Engineer: The target is a transglutaminase-like putative cysteine protease from Actinomycetes, possibly just one domain of it.

Target sequence: MADSKVPELQALAPVADYLFGDDVVQTDDPGVRSIADRLLGESVDRTDYARRAFEFVRDEVAHSWDADDPRVTVTAGEVLESRVGLCYAKSHLLTAVLRVGGVPTALCYQWLVDDGYYMLHGLVAVSLEGRWHRLDARGNKAGVDAQFDLDVERLAWPVRPELGERDFPTLHVSPPPQVIRALRSVDDIRSLATGGLGVLPDPEPGNSPYVADSETVNVGRVSSTDS

Starting minibinder sequence: MRKRKGKSWEEYTLEELEELFEEIKEEAEDPDELFALVKELFREYGVPDSGARKIFREFEKRGLLDDLFSSGRGFFSRN

A model of the two together, with the target as the first chain:
Amino acid sequence: MADSKVPELQALAPVADYLFGDDVVQTDDPGVRSIADRLLGESVDRTDYARRAFEFVRDEVAHSWDADDPRVTVTAGEVLESRVGLCYAKSHLLTAVLRVGGVPTALCYQWLVDDGYYMLHGLVAVSLEGRWHRLDARGNKAGVDAQFDLDVERLAWPVRPELGERDFPTLHVSPPPQVIRALRSVDDIRSLATGGLGVLPDPEPGNSPYVADSETVNVGRVSSTDS
Amino acid sequence: MRKRKGKSWEEYTLEELEELFEEIKEEAEDPDELFALVKELFREYGVPDSGARKIFREFEKRGLLDDLFSSGRGFFSRN
């Protein structure tokens, strides 16, 4: 059977670059290090650590919309302190925790459709057992059953190509600046533009951040498509 | 097994850090274990990630990471 559901993921850098933090993926944050230390101490190996970190973020950090919490968190430390975040922010925390423990971890994205609007969804990928595996710690609810599974990918929402949804294959070392600017442009998640898709740009890997003001977002239009 | 205390990571030369890295490389059984051991070492020595990234960049410039990627011992990178 040749049904490939997972895109061919594309690293932008040597795998070692996905082990270090930045001012958003804050591997140096004391709280982040404290959580990582605890999970490392409980784990029997690297895969067990990755599973525990995934489950911690999935289950103990509420998704902003599920919790009806308007705060906009961005950095790993903010997310850990508040225990709430959008999918992008939760991915920043998960990436930071995993990288502290020596698991190369990338940020990645999907273009999904909700009620006729495109929206960007953020998740991560980890390098384990010689390949990249996507993990989605968005948070479970009715109709969403994301799991840690290195054999069969279990995301919150697998793409539906017939609706124009797509996986972005790019594995980012750091969050795209356009995503960060969008999150920091508001104080309330309800102020993000319509459908949660507003100013969150397409994280196209071939484009440098120098064109952030010219982002293109296809809101309310299903491309004619084709084939 | 590496245990050092009281010495600032800035006091180590790049050659000393390279020696420690090579020793860990010989100890690790696969690349994933190598990454975990390296991050553990940097944490033990108090190296912040900003410093650790610079050290890895210097190792890359010297070709020290090429063996891990070109040998194909379980590393995965799609470029």
């Amino acid at each position: 059977m040749a049904d490939s559901k997972v895109p061919e993921l594309q690293a932008l850098a040597p795998v070692a670059d996905y082990l270090f933090g930045d001012d958003v993926v804050q591997t140096d944050d004391p709280g982040v290090r404290s959580i990582a230390d605890r999970l490392l101490g409980e784990s029997v190996d690297r895969t067990d650590y990755a599973r525990r970190a995934f489950e911690f973020v999935r289950d103990e950090v509420a998704h902003s919309w599920d919790a009806d919490d308007p705060r906009v968190t961005v950095t790993a430390g903010e997310v850990l302190e508040s225990r709430v975040g959008l999918c992008y922010a939760k991915s920043h925390l998960l990436t930071a925790v995993l990288r502290v423990g020596g698991v190369p971890t990338a940020l990645c994205y999907q273009w999904l459709v909700d009620d006729g609007y495109y929206m960007l969804h953020g998740l991560v990928a980890v390098s384990l057992e010689g390949r990249w595996h996507r993990l989605d710690a968005r948070g479970n609810k009715a109709g969403v059953d994301a799991q840690f599974d290195l054999d069969v990918e279990r995301l919150a929402w697998p793409v539906r190509p017939e609706l124009g949804e797509r996986d972005f294959p790019t594995l980012h070392v750091s969050p795209p600046p356009q995503v960060i600017r969008a999150l920091r442009s508001v104080d309330d998640i309800r102020s993000l533009a319509t459908g949660g898709l507003g100013v969150l740009p397409d994280p196209e890997p071939g484009n440098s951040p120098y064109v952030a003001d010219s982002e293109t977002v296809n809101v309310g239009r299903v491309s004619s498509t084709d084939s | 097994m590496r245990k050092r205390k009281g010495k600032s990571w800035e006091e180590y030369t790049l050659e000393e850090l390279e020696e420690l890295f090579e020793e860990i490389k010989e100890e690790a059984e696969d690349p994933d274990e190598l990454f975990a051991l390296v991050k553990e070492l940097f944490r033990e020595y108090g190296v912040p990630d900003s410093g650790a990234r610079k050290i890895f960049r210097e190792f890359e410039k010297r070709g020290l990471l090429d063996d891990l990627f070109s040998s194909g011992r379980g590393f995965f990178s799609r470029n």

Analyst: All structures here are models, and every effect on binding is predicted from their interfaces rather than measured.

Engineer: The first design changes the binder's A to Q at position 36, D to E at 49 and A to V at 52. Is that predicted to weaken or strengthen binding?

Analyst: To weaken it greatly, so the starting design remains the parent. In the binder's second helix, A36 only grazes target R46, G101 and G102. In its third, D49 and A52 rest against target F20, and D49 hydrogen bonds to target T27 and the backbone of G21. All the new side chains are larger, so crowding is plausible, but the variant has no reliable pose and no single mutation can be blamed.

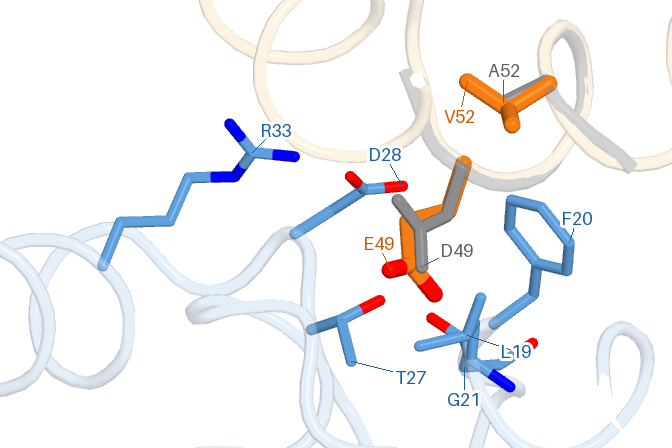
D to E at 49 and A to V at 52, overlaid on the parent's pose near target F20, G21 and T27, with old side chains gray, new ones orange and target residues blue. These views use one predicted model apiece and draw its polar contacts as dashes; the discussion ignores those that don't recur across predictions.

Engineer: Compare R to E at position 53 with the parent. Which is expected to bind more tightly?

Analyst: The parent, by a wide margin. Binder R53, in the third helix, lies against target F20 and hydrogen bonds to the backbone of G21. Glutamate is shorter, cannot donate that bond, and brings negative charge toward a stretch of target rich in aspartates. That is the likely trouble, though the variant cannot be placed with confidence.

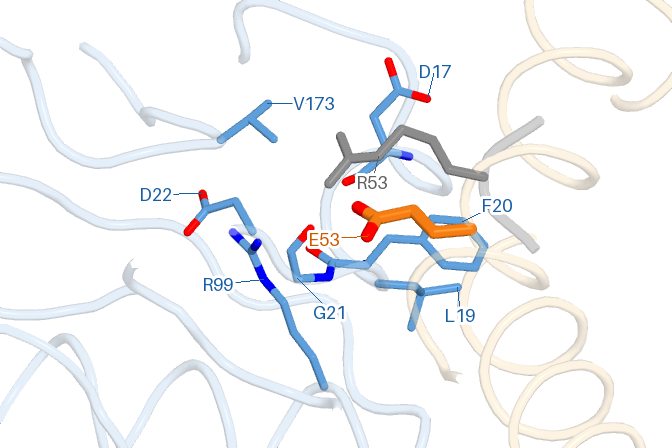
R to E at 53, overlaid on the parent's pose near target D17, F20, G21 and D22.

Engineer: Would swapping the parent for D to A at position 49 improve our hit?

Analyst: No, it is a predicted setback. Binder D49 sits near target D28, a like charge, and alanine removes that repulsion. But it also gives up the side chain's hydrogen bonding around target G21 and T27, which presumably matters more. The new pose is uncertain.

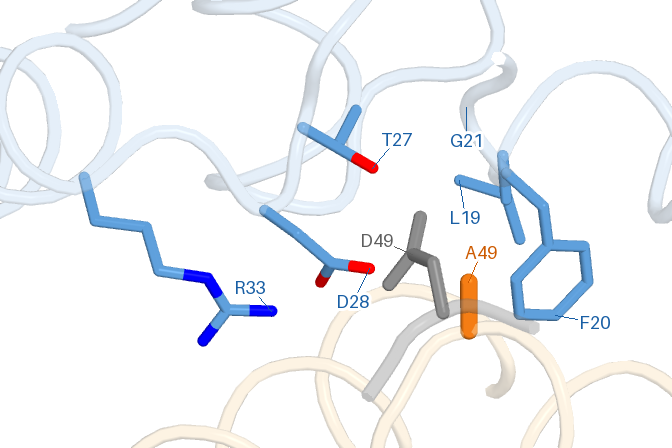
D to A at 49, overlaid on the parent's pose near target G21, T27 and D28.

Engineer: Is predicted binding lower or higher after D to N at position 49?

Analyst: Much lower, with no dependable pose. Asparagine keeps aspartate's size but replaces an accepting oxygen with a donating amide group. I infer that the site around target G21 and T27 suits the carboxylate specifically, although that doesn't explain why asparagine fares worse than alanine.

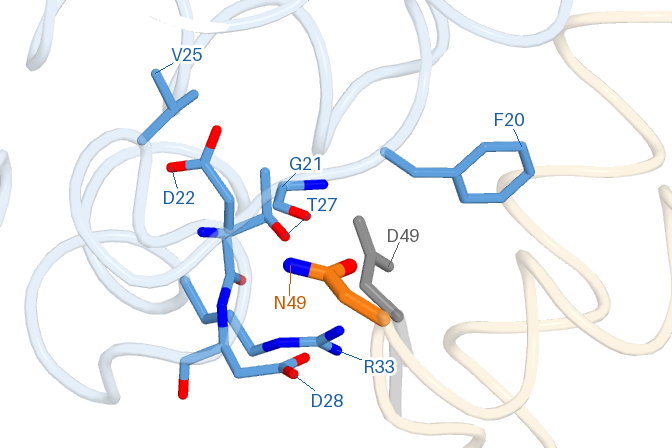
D to N at 49, overlaid on the parent's pose near target F20, G21, T27 and D28.

Engineer: Weaker or stronger: the binder with S to K at position 50?

Analyst: Stronger in the prediction, and it becomes the parent. This third-helix position only brushes target D28, before and after. A positive charge near that acidic patch could help at a distance, but no salt bridge appears. Elsewhere, binder D32 gains contact with target L128.

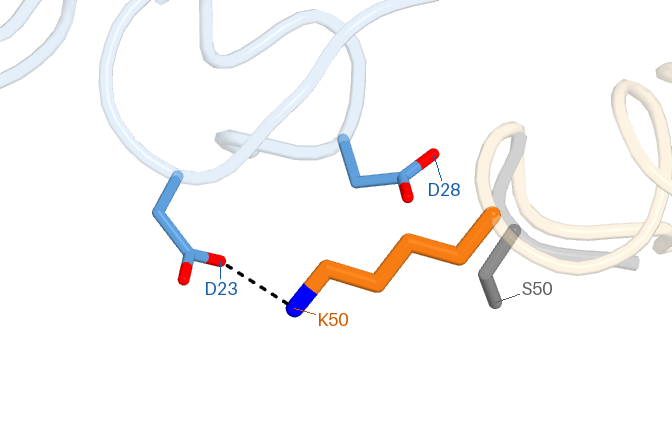
S to K at 50, with target D23 and D28.

Engineer: Do A to F at position 36 and F to E at 69 together weaken or strengthen binding?

Analyst: They are predicted to strengthen it, and both carry forward. In this parent, binder A36 touches target R46, while the phenylalanine ring also reaches L40 and G101, plausibly filling spare room. Binder F69, in a loop, only skims target V15, and E69 has no lasting contact. The pose shifts, and binder F76 leaves V15. The ring is the more visible explanation, but the mutations aren't separated.

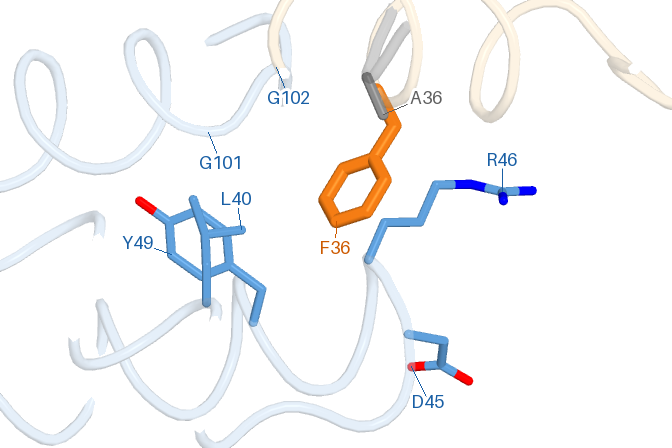
A to F at 36, with target L40, R46 and G101.

Engineer: Which should bind more tightly, the parent or a design with F to H at position 36 and A to G at 52?

Analyst: Neither; they look equivalent in the models, so the parent stays. Binder H36 trades phenylalanine's packing for a hydrogen bond to the backbone of target G101. G52 hardly reaches target F20, where alanine made contact, and binder D49 loses its packing against target T27. Gains and losses may be cancelling.

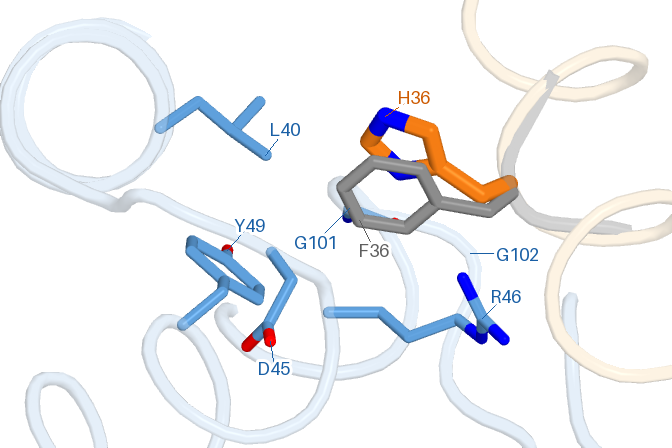
F to H at 36, with target L40, R46 and G101.

Engineer: Would D to W at position 49, A to I at 52 and S to A at 71 improve on the parent?

Analyst: No, the prediction is a major setback, without a trustworthy pose. Tryptophan removes the binder's carboxylate beside target G21 and T27, and isoleucine adds bulk where alanine already meets target F20. Either could disrupt the fit. Binder S71, in a loop, only grazes target V15, so it seems a less likely cause.

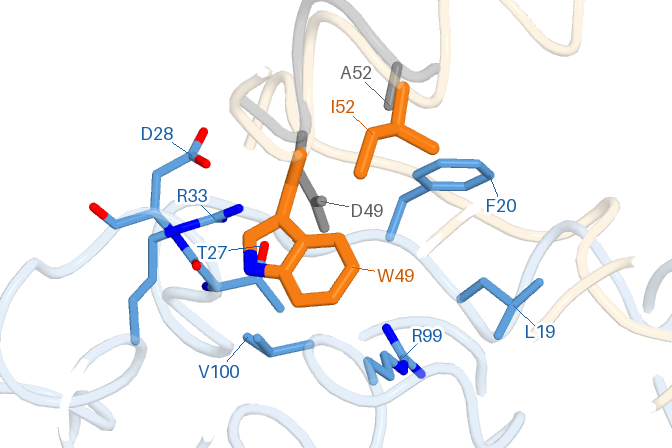
D to W at 49 and A to I at 52, overlaid on the parent's pose near target F20, T27 and D28.

Engineer: Is binding expected to be lower or higher after F to Q at position 36?

Analyst: Lower. Binder F36 is seated against target L40, R46 and G101, whereas glutamine loses L40 and merely brushes R46, G101 and G102. A flexible polar chain seems a poor substitute for a flat ring here.

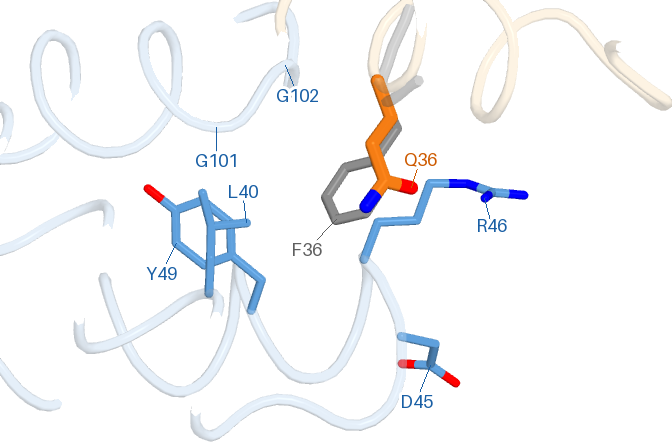
F to Q at 36, with target L40, R46, G101 and G102.

Engineer: Weaker or stronger: F to L at position 35 with D to S at 49?

Analyst: Far weaker, as predicted, and the binder finds no convincing placement. Its F35, in the second helix, covers a hydrophobic patch of target V15, A16, L19 and P104, which leucine may fill less well. Serine also removes the carboxylate at binder position 49, so the loss can't be assigned to either alone.

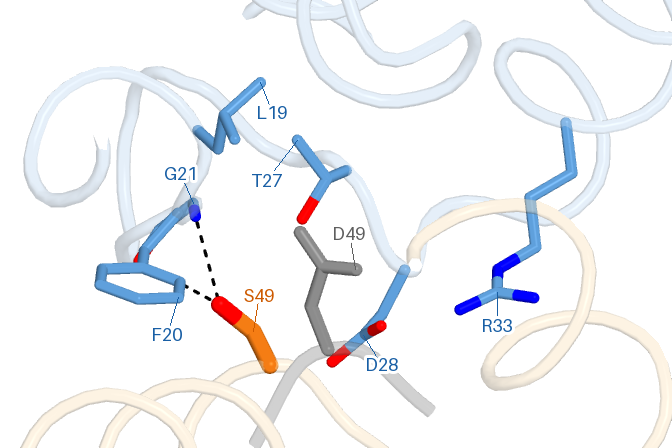
D to S at 49, with target F20, G21, T27 and D28.

Engineer: Does F to L at position 36 weaken or strengthen the modelled binding?

Analyst: It weakens it sharply, and the pose becomes unreliable. Leucine is hydrophobic too, so that property alone seems insufficient. Its branched shape may not lie against target L40, R46 and G101 as a ring does.

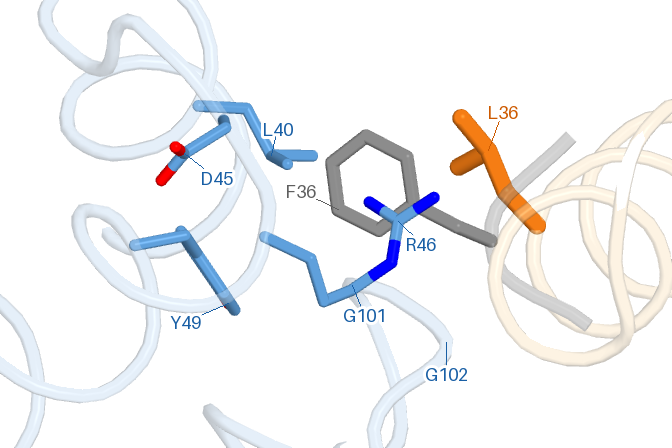
F to L at 36, with target L40, R46 and G101.

Engineer: Compare D to I at position 32 with the parent. Which has the tighter predicted binding?

Analyst: The parent, by far. Binder D32, in the second helix, rests against target R46 and hydrogen bonds to the backbone of E129. Isoleucine touches R46 and P104 but loses that bond. The pose shifts: binder F35 leaves target V15, binder F36 leaves target R46, and binder R43 approaches the like charge of target R33. Some packing is gained, but the aspartate appears to be a polar anchor that packing doesn't replace.

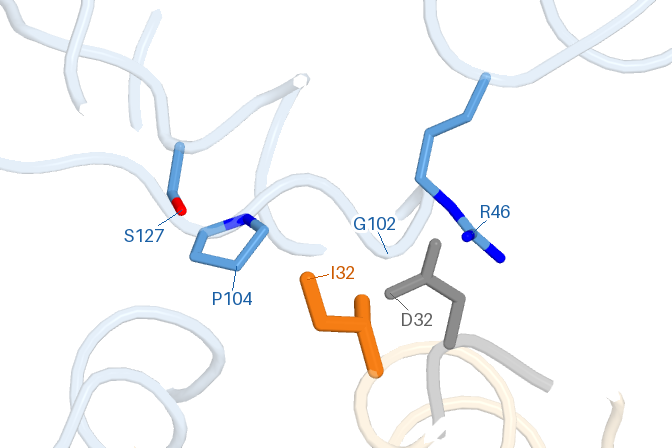
D to I at 32, with the old binder overlaid on the new pose near target R46 and P104.

Engineer: Would K to Y at position 39 with D to I at 49 be an improvement?

Analyst: No, a large predicted setback, with no credible pose. Binder K39 reaches from the second helix past target V100 and G102 to hydrogen bond with the backbones of L19 and R99. Lysine's slim chain and charged tip suit backbone carbonyls, and tyrosine probably can't reproduce that. But isoleucine also removes side-chain hydrogen bonding at binder position 49, which confounds the result.

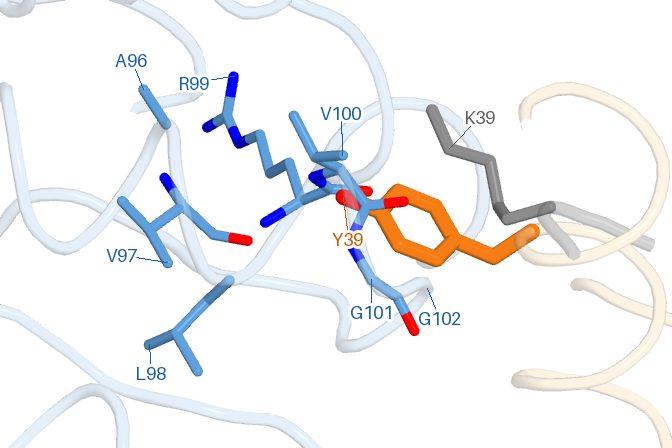
K to Y at 39, overlaid on the parent's pose near target R99, V100 and G102.

Engineer: Is binding lower or higher after D to W at position 32, P to R at 48 and D to M at 49?

Analyst: It is computed to be much lower, and the placement is unresolved. The binder loses the aspartate bonding to target E129 and the one bonding to G21 and T27, each costly to replace alone. Binder P48, in a loop, only skims target D28, and whatever arginine does there can't be distinguished.

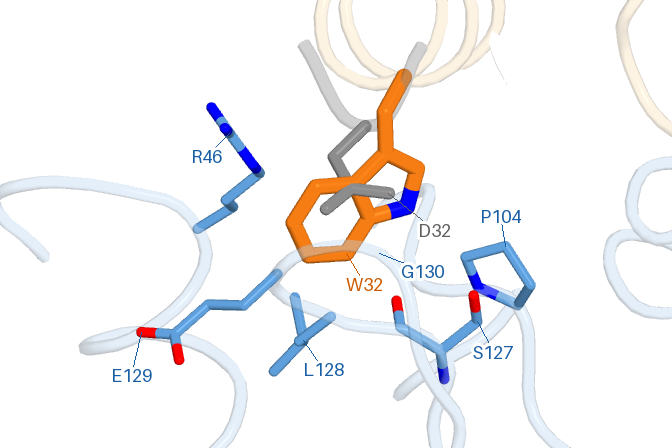
D to W at 32, overlaid on the parent's pose near target R46, L128 and E129.

Engineer: Weaker or stronger: A to G at position 52, F to L at 56 and S to G at 71?

Analyst: Predicted stronger, making this the parent. Binder L56, in the third helix, keeps phenylalanine's contact with target F20, while G52 eases away from that ring and G71 no longer grazes target V15. Elsewhere, binder R53 gains a salt bridge to target D17, binder R73 meets target G130, and binder F75 forms a backbone hydrogen bond with target A16, which binder F35 stops touching. Smaller side chains may let the binder settle differently, but no one mutation earns the credit.

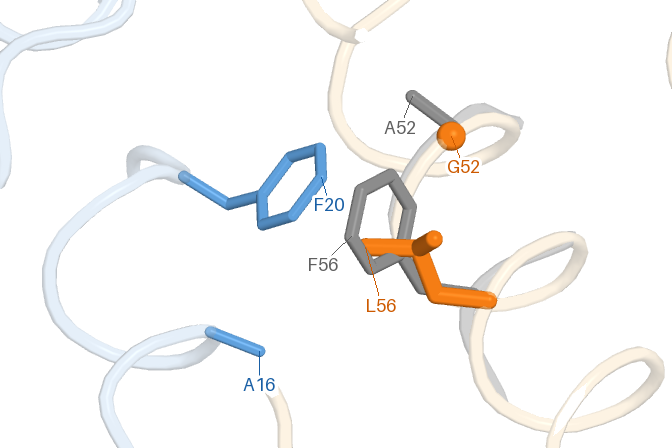
F to L at 56 and A to G at 52, with target A16 and F20.

Engineer: On this parent, does F to H at position 36 alone weaken or strengthen binding?

Analyst: It weakens the predicted binding. Histidine keeps target R46 and hydrogen bonds to the backbone of G101, but loses L40. Binder R53 also loses its salt bridge to target D17, and binder F75 leaves target L19. New contacts from the binder's tail to target A13 and V15 apparently don't compensate.

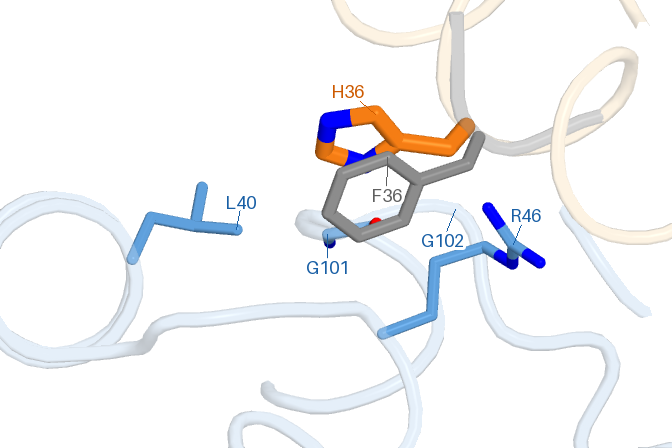
F to H at 36, with target L40, R46, G101 and G102.

Engineer: Which is expected to bind more tightly, the parent or F to H at position 36 combined with L to M at 56?

Analyst: The variant, which becomes the parent. Binder M56 touches target A16 as well as F20, and H36 now holds target L40 and R46 while bonding to G101. The pose shifts. Binder R43 gains a salt bridge to target D37, though it nears R33 and loses a bond to V100, and binder E60 reaches target P14. The bridge from binder R53 to target D17 goes, as does the backbone bond from binder D49 to target D28. Since histidine alone is worse, methionine makes the difference in this pairing, perhaps by reseating the helices.

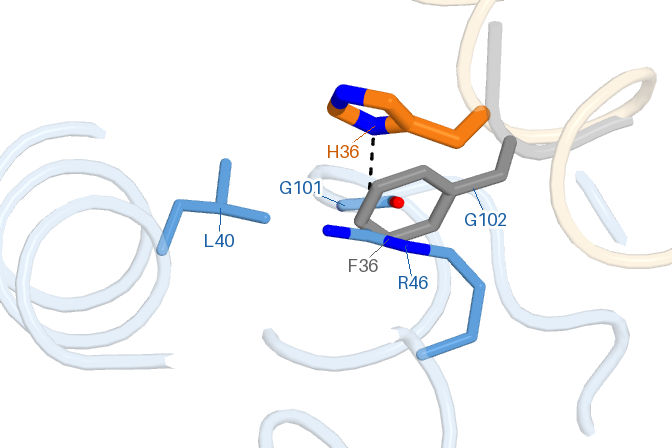
F to H at 36, with target L40, R46 and G101.

Engineer: Would swapping the parent for D to S at position 49 with S to N at 70 improve our hit?

Analyst: No, it is predicted to be a severe setback. Binder S49 keeps the contacts with target F20, G21 and T27 and adds hydrogen bonding to D28. Binder loop position 70 has no persistent contact either way. The pose shifts and binder K39 loses its bond to target R99, but the contacts don't explain so large a drop, and the mutations aren't separated.

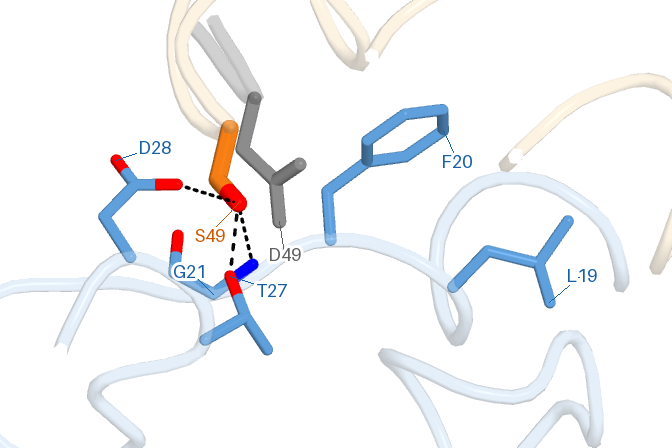
D to S at 49, with target F20, G21, T27 and D28.

Engineer: Which design is best overall, and what does this target want from a binder?

Analyst: The best is the parent with H36 and M56, which also carries K50, G52, E69 and G71. It has a confidently modelled interface and is predicted to bind far better than the start.

Final sequence: MRKRKGKSWEEYTLEELEELFEEIKEEAEDPDELFHLVKELFREYGVPDKGGRKIMREFEKRGLLDDLESGGRGFFSRN

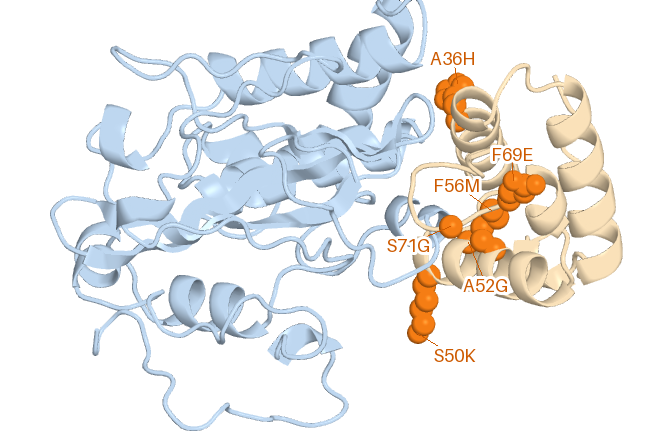
The final complex, with the target pale blue, the binder pale orange and side chains that differ from the start as orange spheres.

Analyst: The predictions favor two binder helices that combine packing with hydrogen bonds to the target's backbone. In the second helix, they favor aspartate at 32 for target E129 and a ring at 36 against target L40 and R46, either phenylalanine or, with M56, histidine. Binder F35 on target V15, L19 and P104, and binder K39 bonding to target L19 and R99, look worth keeping, though neither is changed alone.

In the third helix, they favor surrounding target F20 with aspartate at 49, arginine at 53, a small residue at 52 and methionine at 56. Lysine at 50 helps near target D28, and binder R43 and R57 pair with target D37 and D17.

They disfavor a hydrophobic residue at binder position 32, leucine or glutamine at 36, an acid at 53 and, tentatively, bulk at 52. Above all, they favor leaving binder D49 alone: every design that replaces it is predicted to bind worse.